# Reading an antibody interface, substitution by substitution

The target is Immunity protein 51 of a polymorphic toxin system, from Chitinophagaceae, possibly just one domain of it: MERLSLEKETVHLDYTREGIPESVKNFRPNVFRDGDMYHCILGCDGDTAVFGSGNSIEEALLEWDHAYQDKMKK

The starting binder is an antibody Fv: VH: EVQLVESGGGLVQPGGSLRLSCAASGFIDDFDLMTWVRQAPGKGLEWIGYILLYEDSTYYASWAKSRSTISRDTSKNTVYLQMGSLRAEDMAVYYCARQTIASGYAMDAWGQGTTVTVSS VL: AIRMTQSPSSFSASTGDRVTITCQASESIRKWLSWYQQKPGKAPKLLIYYASNLQSGVPSRFSGSGSGTDFTLTISSLQPEDFATYYCAQQYPSGPFITVFGGGTKVEIK

The predicted pose of the binder on its target:
């Protein structure tokens, strides 16, 4: 997505590893590091974009899943 | 790196309205929030609401929803707060703040504030 | 709606003291808590985000901890410039992006 800074480090995820939420496996959001945190984002439309962040890749994926599930409740 | 400057404060009458501006300079990401927070004299911080810059989506605290509008002018990099039906309890310093994903959407940049005084 | 309770509301301390301020959420907010410092007549300044992450430019004597409902801001050795009011805030990073501030803790010179 063109909105990501060139200073951000893209994370390449091995989707076969244990602990990856099913939502993340299905939707494969962009994962990157910016500063001290990892971020997980899907969407380029502000209304539909889902964000998750954490201090580790695993945390960011879990937070992304939380945000995804919250949007699905409506 | 981001600088925010509020303006438009001053003396208003009860029942009147305010229109505040927040001018931003420096880098602003489309997924940033521009947020209004106020503080009455001697009181704590009170969140008002935000605008998500990507699509101008707004959301307000329940107490503010019926009488507040947050908007922006993309050509001027400026966000506005309009609030009507002012009362004595609306006397406060009004701040704008930026929330960005890199800081977990914490408010990592704040303006200096603009003061609204409500007189009888 | 989530309520944030800070304690104590105020206290006196001396330069060099270890200072601890607490913040309690009415339900779990995981790690979505930030800490702000405010001096009289000035805008708040971000100290800590995501419960424990130190904002750039903030001295290392500040630290944050906790998750779930109970959070702590610690100043390991209080300096003259640290006499201020401290606010915690819950901030969920998904829409709607609601912010709830705690009531504040005023740290006064003894």
């Amino acid at each position: 997505m063109e909105r990501l800074s060139l200073e951000k480090e893209t994370v390449h995820l091995d989707y076969t590893r244990e602990g990856i939420p099913e939502s993340v496996k299905n939707f494969r959001p962009n994962v990157f590091r910016d500063g001290d945190m990892y971020h997980c984002i899907l969407g380029c439309d502000g209304d539909t974009a889902v964000f998750g962040s954490g201090n580790s890749i695993e945390e960011a994926l879990l937070e992304w899943d939380h945000a995804y599930q919250d949007k699905m409740k409506k | 790196e981001v600088q925010l400057v509020e303006s438009g404060g001053g003396l208003v009458q009860p029942g009147g309205s305010l229109r505040l501006s927040c001018a931003a300079s420096g880098f602003i990401d489309d997924f940033d929030l521009m947020t209004w927070v106020r503080q009455a004299p001697g009181k704590g911080l009170e969140w008002i609401g935000y605008i998500l810059l990507y699509e101008d989506s707004t959301y307000y605290a329940s107490w503010a929803k019926s009488r507040s509008t947050i908007s922006r002018d993309t050509s001027k990099n400026t966000v506005y707060l309009q609030m009507g039906s002012l009362r004595a309890e609306d006397m406060a310093v009004y701040y704008c703040a930026r929330q960005t994903i890199a800081s977990g959407y914490a408010m990592d940049a704040w303006g200096q504030g603009t003061t609204v005084t409500v007189s009888s | 709606a989530i309520r944030m309770t800070q304690s104590p509301s105020s206290f006196s301390a001396s330069t060099g003291d270890r200072v601890t301020i607490t913040c309690q959420a009415s339900e779990s907010i995981r790690k979505w808590l930030s800490w702000y410092q405010q001096k009289p007549g000035k805008a708040p300044k971000l100290l800590i985000y995501y419960a424990s992450n130190l904002q750039s430019g903030v001295p290392s004597r500040f630290s944050g901890s906790g998750s779930g409902t109970d959070f702590t801001l610690t100043i390991s050795s209080l300096q003259p410039e640290d006499f201020a009011t401290y606010y915690c805030a819950q901030q969920y990073p998904s829409g709607p992006f609601i912010t709830v501030f705690g009531g504040g803790t005023k740290v006064e010179i003894k």

Residues are numbered sequentially along each chain, without an antibody numbering scheme. None of these binders has been made or assayed; all structures and outcomes are computed.

The site has three parts. Target strands present M37, H39, I41, F51 and S53. On one side lies an acidic loop, C44 to D47, met by heavy-chain CDR-H2. On the other, a helix offers E59 and E63 to the light chain. Each design is compared with the parent, the best design so far.

## The heavy-chain loops and the flanking charges

What happens with heavy-chain E55K + light-chain R30G?

Prediction: this is a far poorer binder, and the parent stays. Heavy-chain E55 sits near the like charges of target D45 and D47, so lysine looks attractive, but E55 also hydrogen-bonds to the target G46 backbone. Glycine cannot keep light-chain R30's salt bridge to target E63 or its packing against H66. Either change could matter, and the variant has no reliable placement to inspect.

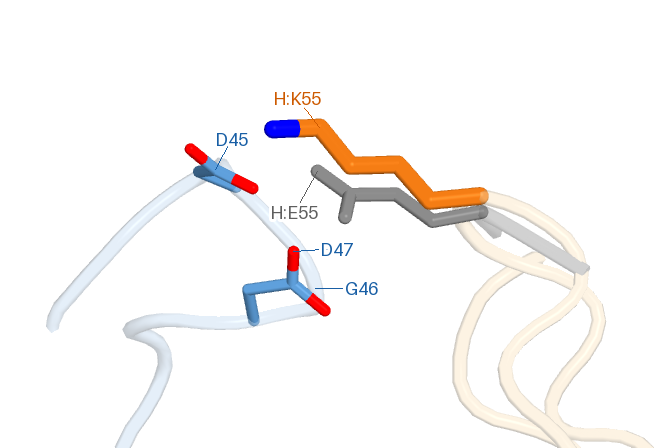
Heavy-chain E55K laid onto the parent's pose by target D45, G46 and D47, with the old side chain gray, the new orange and the target blue. The close-ups each come from a single predicted structure, whose polar contacts are dashed; the text goes by what most predictions agree on, which may be fewer bonds.

How does heavy-chain I28T + A102S fare?

Prediction: the pair is neutral and is not kept. Position 28, in CDR-H1, has no lasting target contact with either side chain. In CDR-H3, A102 only grazes target D34, M37 and H39, while serine rests against D34 without evident benefit.

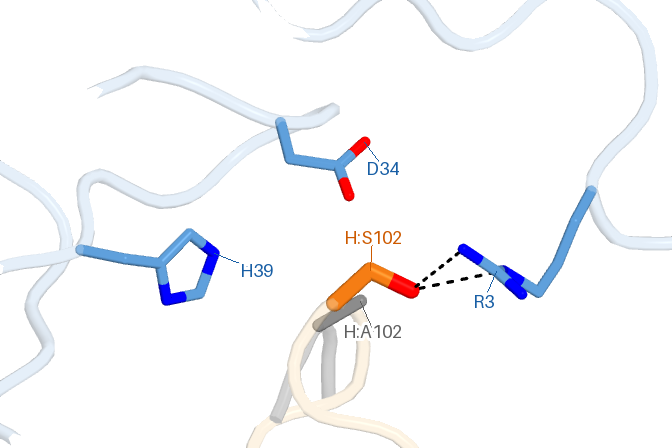
Heavy-chain A102S with target R3, D34 and H39.

And heavy-chain I28T + S57D?

Prediction: binding is about unchanged, so the parent remains. Heavy-chain S57 has no steady partner. Aspartate gains hydrogen bonds to the target G46 and D47 backbone but brings negative charge near D45 and D47, and heavy-chain E55 loses its bond to G46. Gains and costs may cancel.

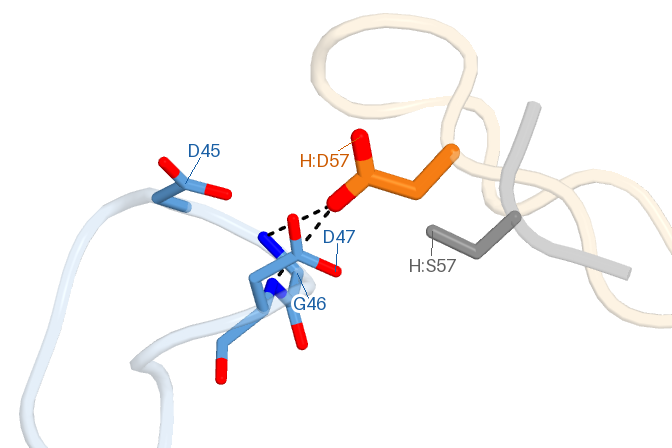
Heavy-chain S57D beside target D45, G46 and D47.

## Across the strands

What follows from heavy-chain F31P + S57R + light-chain Y50N?

Prediction: the combination is strongly deleterious and is dropped. In the parent, heavy-chain F31 lies against target F51, and light-chain Y50 covers target M37, G54, N55 and E59. Removing both rings may cost more than arginine could gain near the acidic loop, but the variant's pose is too uncertain to tell.

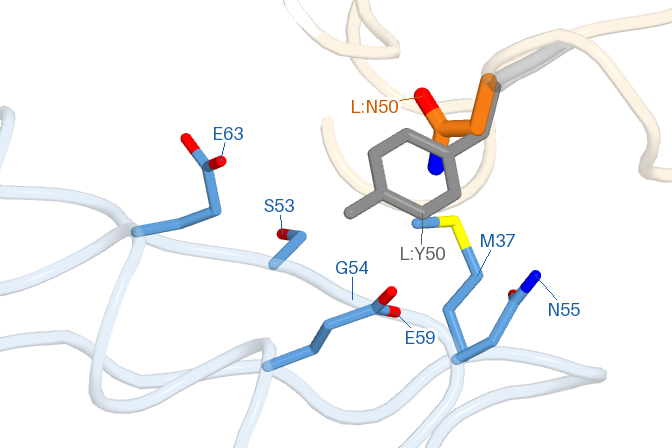
Light-chain Y50N laid onto the parent's pose, near target M37, S53, G54, N55 and E59.

What about light-chain N53R + P93R?

Prediction: a much poorer binder results, leaving the parent in place. N53, in CDR-L2, hydrogen-bonds to target N55, and P93, in CDR-L3, just brushes target F51. Neither contact involves an acid, so long cationic side chains may fit badly. No dependable pose emerges to check this.

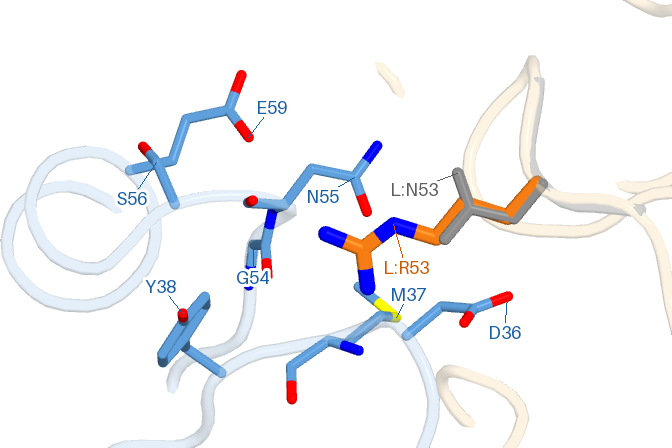
Light-chain N53R laid onto the parent's pose, near target D36, M37 and N55.

Where does light-chain N53S + F97L + I98G lead?

Prediction: this set is deleterious and is set aside. Serine may not reach target N55, and leucine removes the ring that F97 lays on target F51. I98 has no steady target contact, though glycine could loosen CDR-L3. With the placement unresolved, these remain guesses.

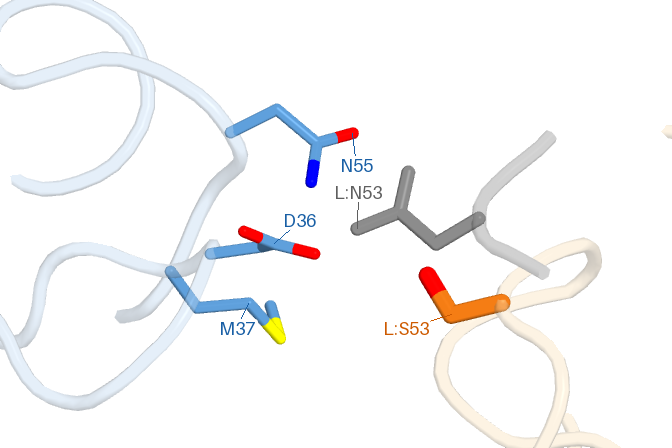
Light-chain N53S with target D36, M37 and N55.

How does heavy-chain I101M + light-chain R30P + Y50F compare?

Prediction: it is a far poorer binder and is not kept. Heavy-chain I101 packs against target H39 and F51, where flexible methionine may fit differently. The light-chain substitutions remove the charge that pairs with target E63 and the hydroxyl that bonds to E59. The variant finds no trustworthy pose, and no single substitution can be blamed.

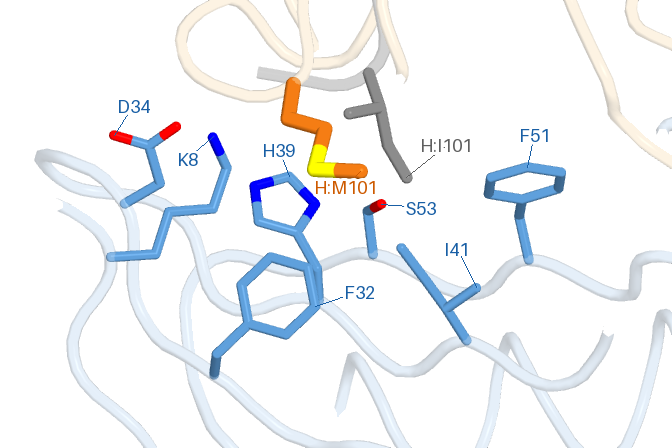
Heavy-chain I101M among target H39, I41 and F51.

What does heavy-chain A102S do alone?

Prediction: it is neutral, and the parent stands. Serine again leans on target D34 where alanine makes only glancing contact. A closer touch need not improve predicted binding.

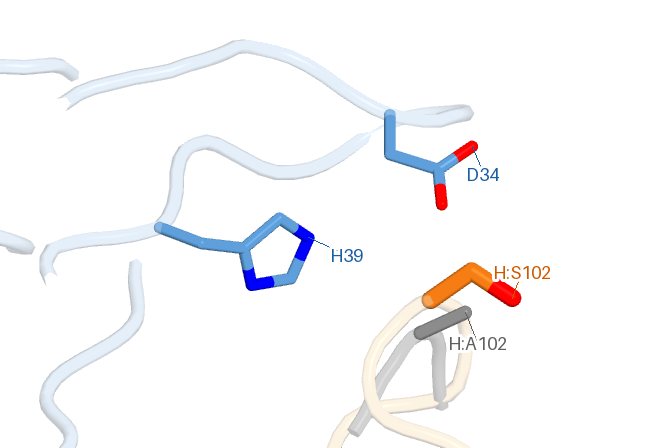
Heavy-chain A102S next to target D34 and H39.

## Between the helix and the acidic loop

What comes of heavy-chain I28T + S57D + light-chain W32Y?

Prediction: this is a better binder, and all three substitutions enter the new parent. The heavy-chain pair was neutral by itself, which points to W32Y in CDR-L1. Tryptophan packs on target M37, S53 and E63 and hydrogen-bonds to E63. Tyrosine keeps the E63 contacts and adds a hydrogen bond to the S53 backbone, so its smaller ring and hydroxyl seem suited to linking strand and helix. Heavy-chain I101 also gains contacts with target F32 and H39, and heavy-chain Y105 reaches target F51.

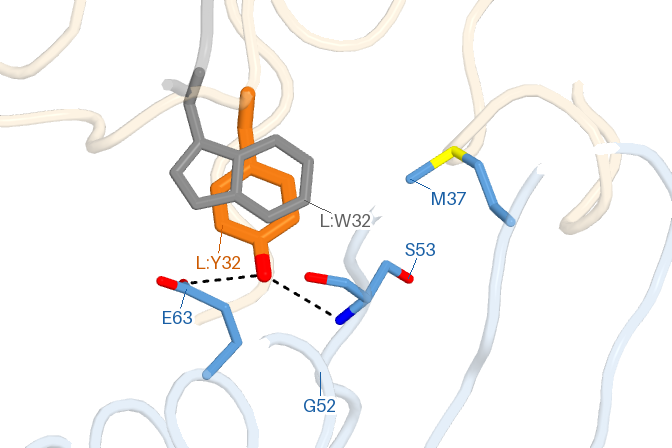
Light-chain W32Y with target M37, G52, S53 and E63.

What is the effect of heavy-chain Y54E + D57S + A102P?

Prediction: the trio is deleterious, so it is discarded. Heavy-chain Y54 rests against target R3 and C44, whereas glutamate scarcely reaches C44. Serine gives up D57's hydrogen bond to the target G46 backbone, and heavy-chain D30 loses a salt bridge to target R3. Proline still touches target D34, so the other losses are plausible causes.

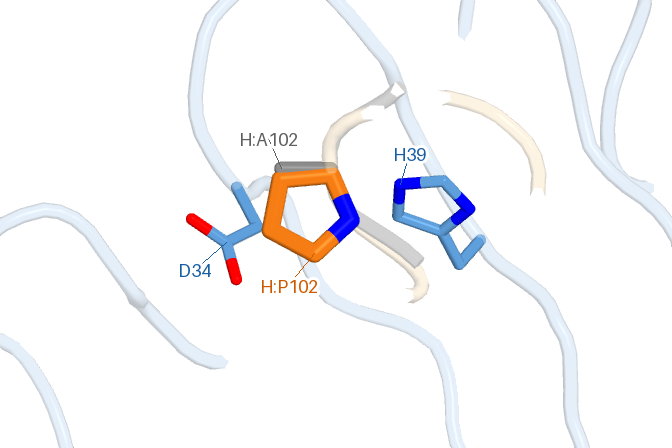
Heavy-chain A102P beside target D34 and H39.

How about light-chain Y50F + P93N?

Prediction: the pair is beneficial and becomes the parent. Phenylalanine stays against target M37 and S53 but gives up tyrosine's hydrogen bonds to S53 and E59. Asparagine keeps proline's contact with target F51, adds V50, and hydrogen-bonds to the A49 backbone and, through its own backbone, to K71. Heavy-chain L52 now meets target C44, and heavy-chain Y59 bonds to target D47. Either substitution could drive the gain. Y50F also appeared in a much poorer predicted binder, so its partners evidently matter.

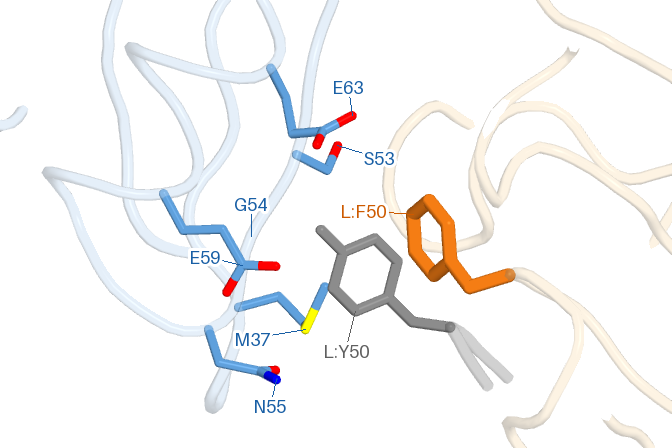
Light-chain Y50F with target M37, S53, G54, N55 and E59.

## CDR-H2 and its surroundings

What does heavy-chain L53Y do?

Prediction: it gives a better binder and is carried forward. Neither side chain at this CDR-H2 position steadily touches the target, and heavy-chain D30 even loses packing against target R3. The contacts do not explain the improvement; an effect on loop shape is one possibility.

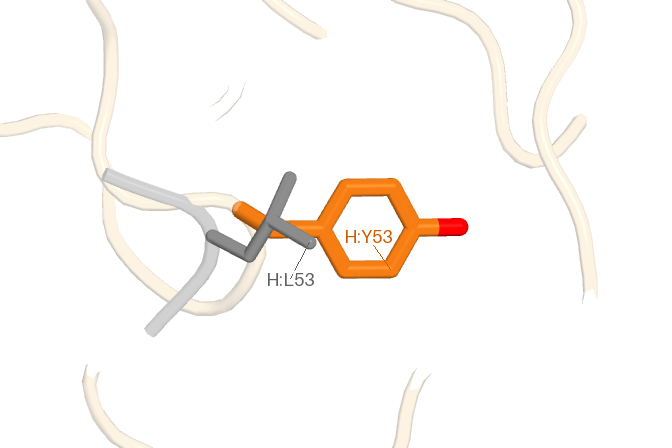
Heavy-chain L53Y, with no target residue near enough to draw.

What happens with heavy-chain L52S + light-chain F50Y?

Prediction: these are strongly deleterious together, and the parent is retained. Serine loses leucine's nonpolar contact with target C44. Tyrosine restores hydrogen bonds to target E59 and the S53 backbone, but light-chain K31 loses its own bond to that backbone, and heavy-chain Y105 leaves target I41. The hydroxyl may compete with K31, though L52S could also account for the decline.

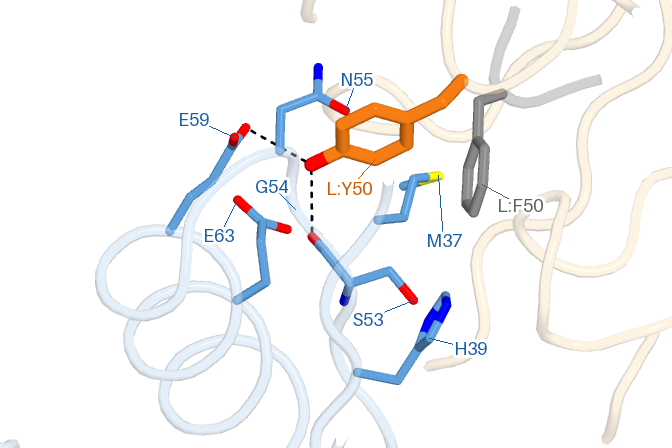
Light-chain F50Y near target M37, H39, S53 and E59.

And heavy-chain G26N + Y59L?

Prediction: the result is a poorer binder, which is not adopted. Position 26, in CDR-H1, has no steady target contact either way. Heavy-chain Y59 lies along target G46 and D47 and hydrogen-bonds to D47, while leucine keeps only G46. The missing hydroxyl is a plausible cause, although replacing glycine could also strain CDR-H1.

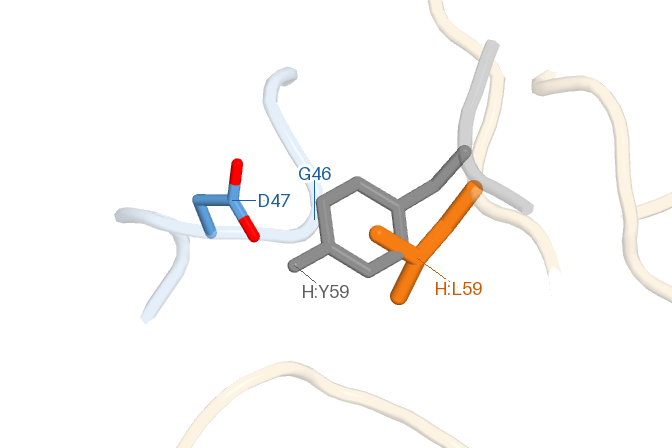
Heavy-chain Y59L against target G46 and D47.

## CDR-H1 and the strand face

How does heavy-chain F31I + A102S turn out?

Prediction: the pair is beneficial, and both join the parent. Heavy-chain F31 packs against target N30, F32 and I41; isoleucine has no steady contact, and the binder shifts. Heavy-chain S102 now hydrogen-bonds to target K8 and D34, while light-chain F50 reaches target H39 and light-chain N93 loses its bond to target A49. Since A102S was neutral in an earlier parent, removing the ring may allow a pose that uses the hydroxyl, but neither substitution is isolated here.

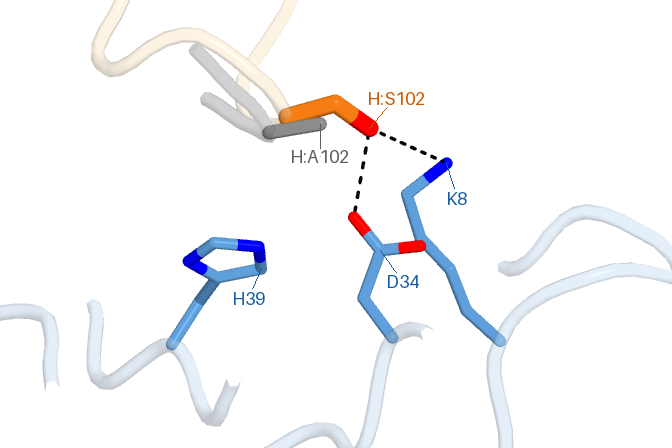
Heavy-chain A102S with target K8, D34 and H39.

What about heavy-chain I31F + light-chain F50Y?

Prediction: this is a far poorer binder, and the parent holds. Heavy-chain F31 settles against target I41 and C44, and the pose moves. Light-chain Y50 regains its hydrogen bonds to target S53 and E59 but lacks phenylalanine's packing on H39 and F51. Heavy-chain L52 and Y54 lose target C44 and R3, respectively. The restored contacts seem to come at the expense of the overall fit.

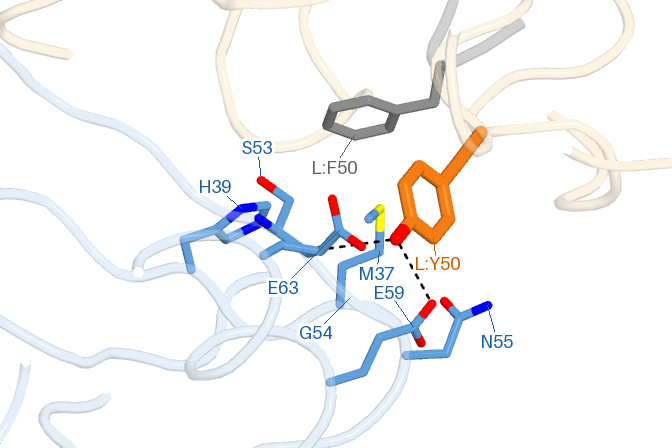
Light-chain F50Y among target M37, H39, S53 and E59.

## What this target wants

The best design carries heavy-chain I28T + F31I + L53Y + S57D + A102S and light-chain W32Y + Y50F + P93N. It is a far better predicted binder than the start, with a confidently modelled interface.

Its sequence is: VH: EVQLVESGGGLVQPGGSLRLSCAASGFTDDIDLMTWVRQAPGKGLEWIGYILYYEDDTYYASWAKSRSTISRDTSKNTVYLQMGSLRAEDMAVYYCARQTISSGYAMDAWGQGTTVTVSS VL: AIRMTQSPSSFSASTGDRVTITCQASESIRKYLSWYQQKPGKAPKLLIYFASNLQSGVPSRFSGSGSGTDFTLTISSLQPEDFATYYCAQQYNSGPFITVFGGGTKVEIK

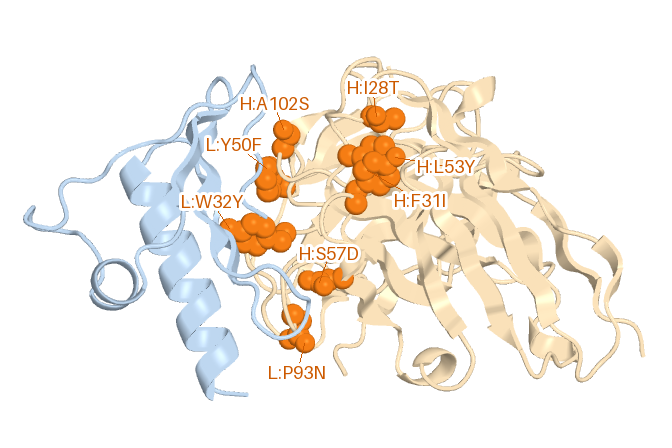
The final complex, with the target pale blue, the binder pale orange and side chains that differ from the start as orange spheres.

The predictions favor nonpolar and aromatic cover for the strands. Heavy-chain I101 and Y105 and light-chain F50, P96 and F97 share the surface around target M37, H39, I41, A49 and F51.

Along the helix, they favor positive charges and tyrosine hydroxyls. Light-chain R30 and K31 pair with target E63 and E59, light-chain Y32 links target S53 to E63, and light-chain Y92 bonds to target D70.

At the acidic loop, they favor uncharged partners: heavy-chain L52 against target C44, and heavy-chain Y50 and Y59 bonding to target G46 and D47. Nearby, heavy-chain Y54 covers target R3, and a small hydroxyl at heavy-chain 102 reaches target K8 and D34, in a design with isoleucine at heavy-chain 31 and tyrosine at heavy-chain 53.

They disfavor removing light-chain R30, shrinking heavy-chain L52, Y54 or Y59, restoring tyrosine at light-chain 50, and adding positive charge merely because the site is acidic. These cautions all come from combined substitutions, so each is provisional.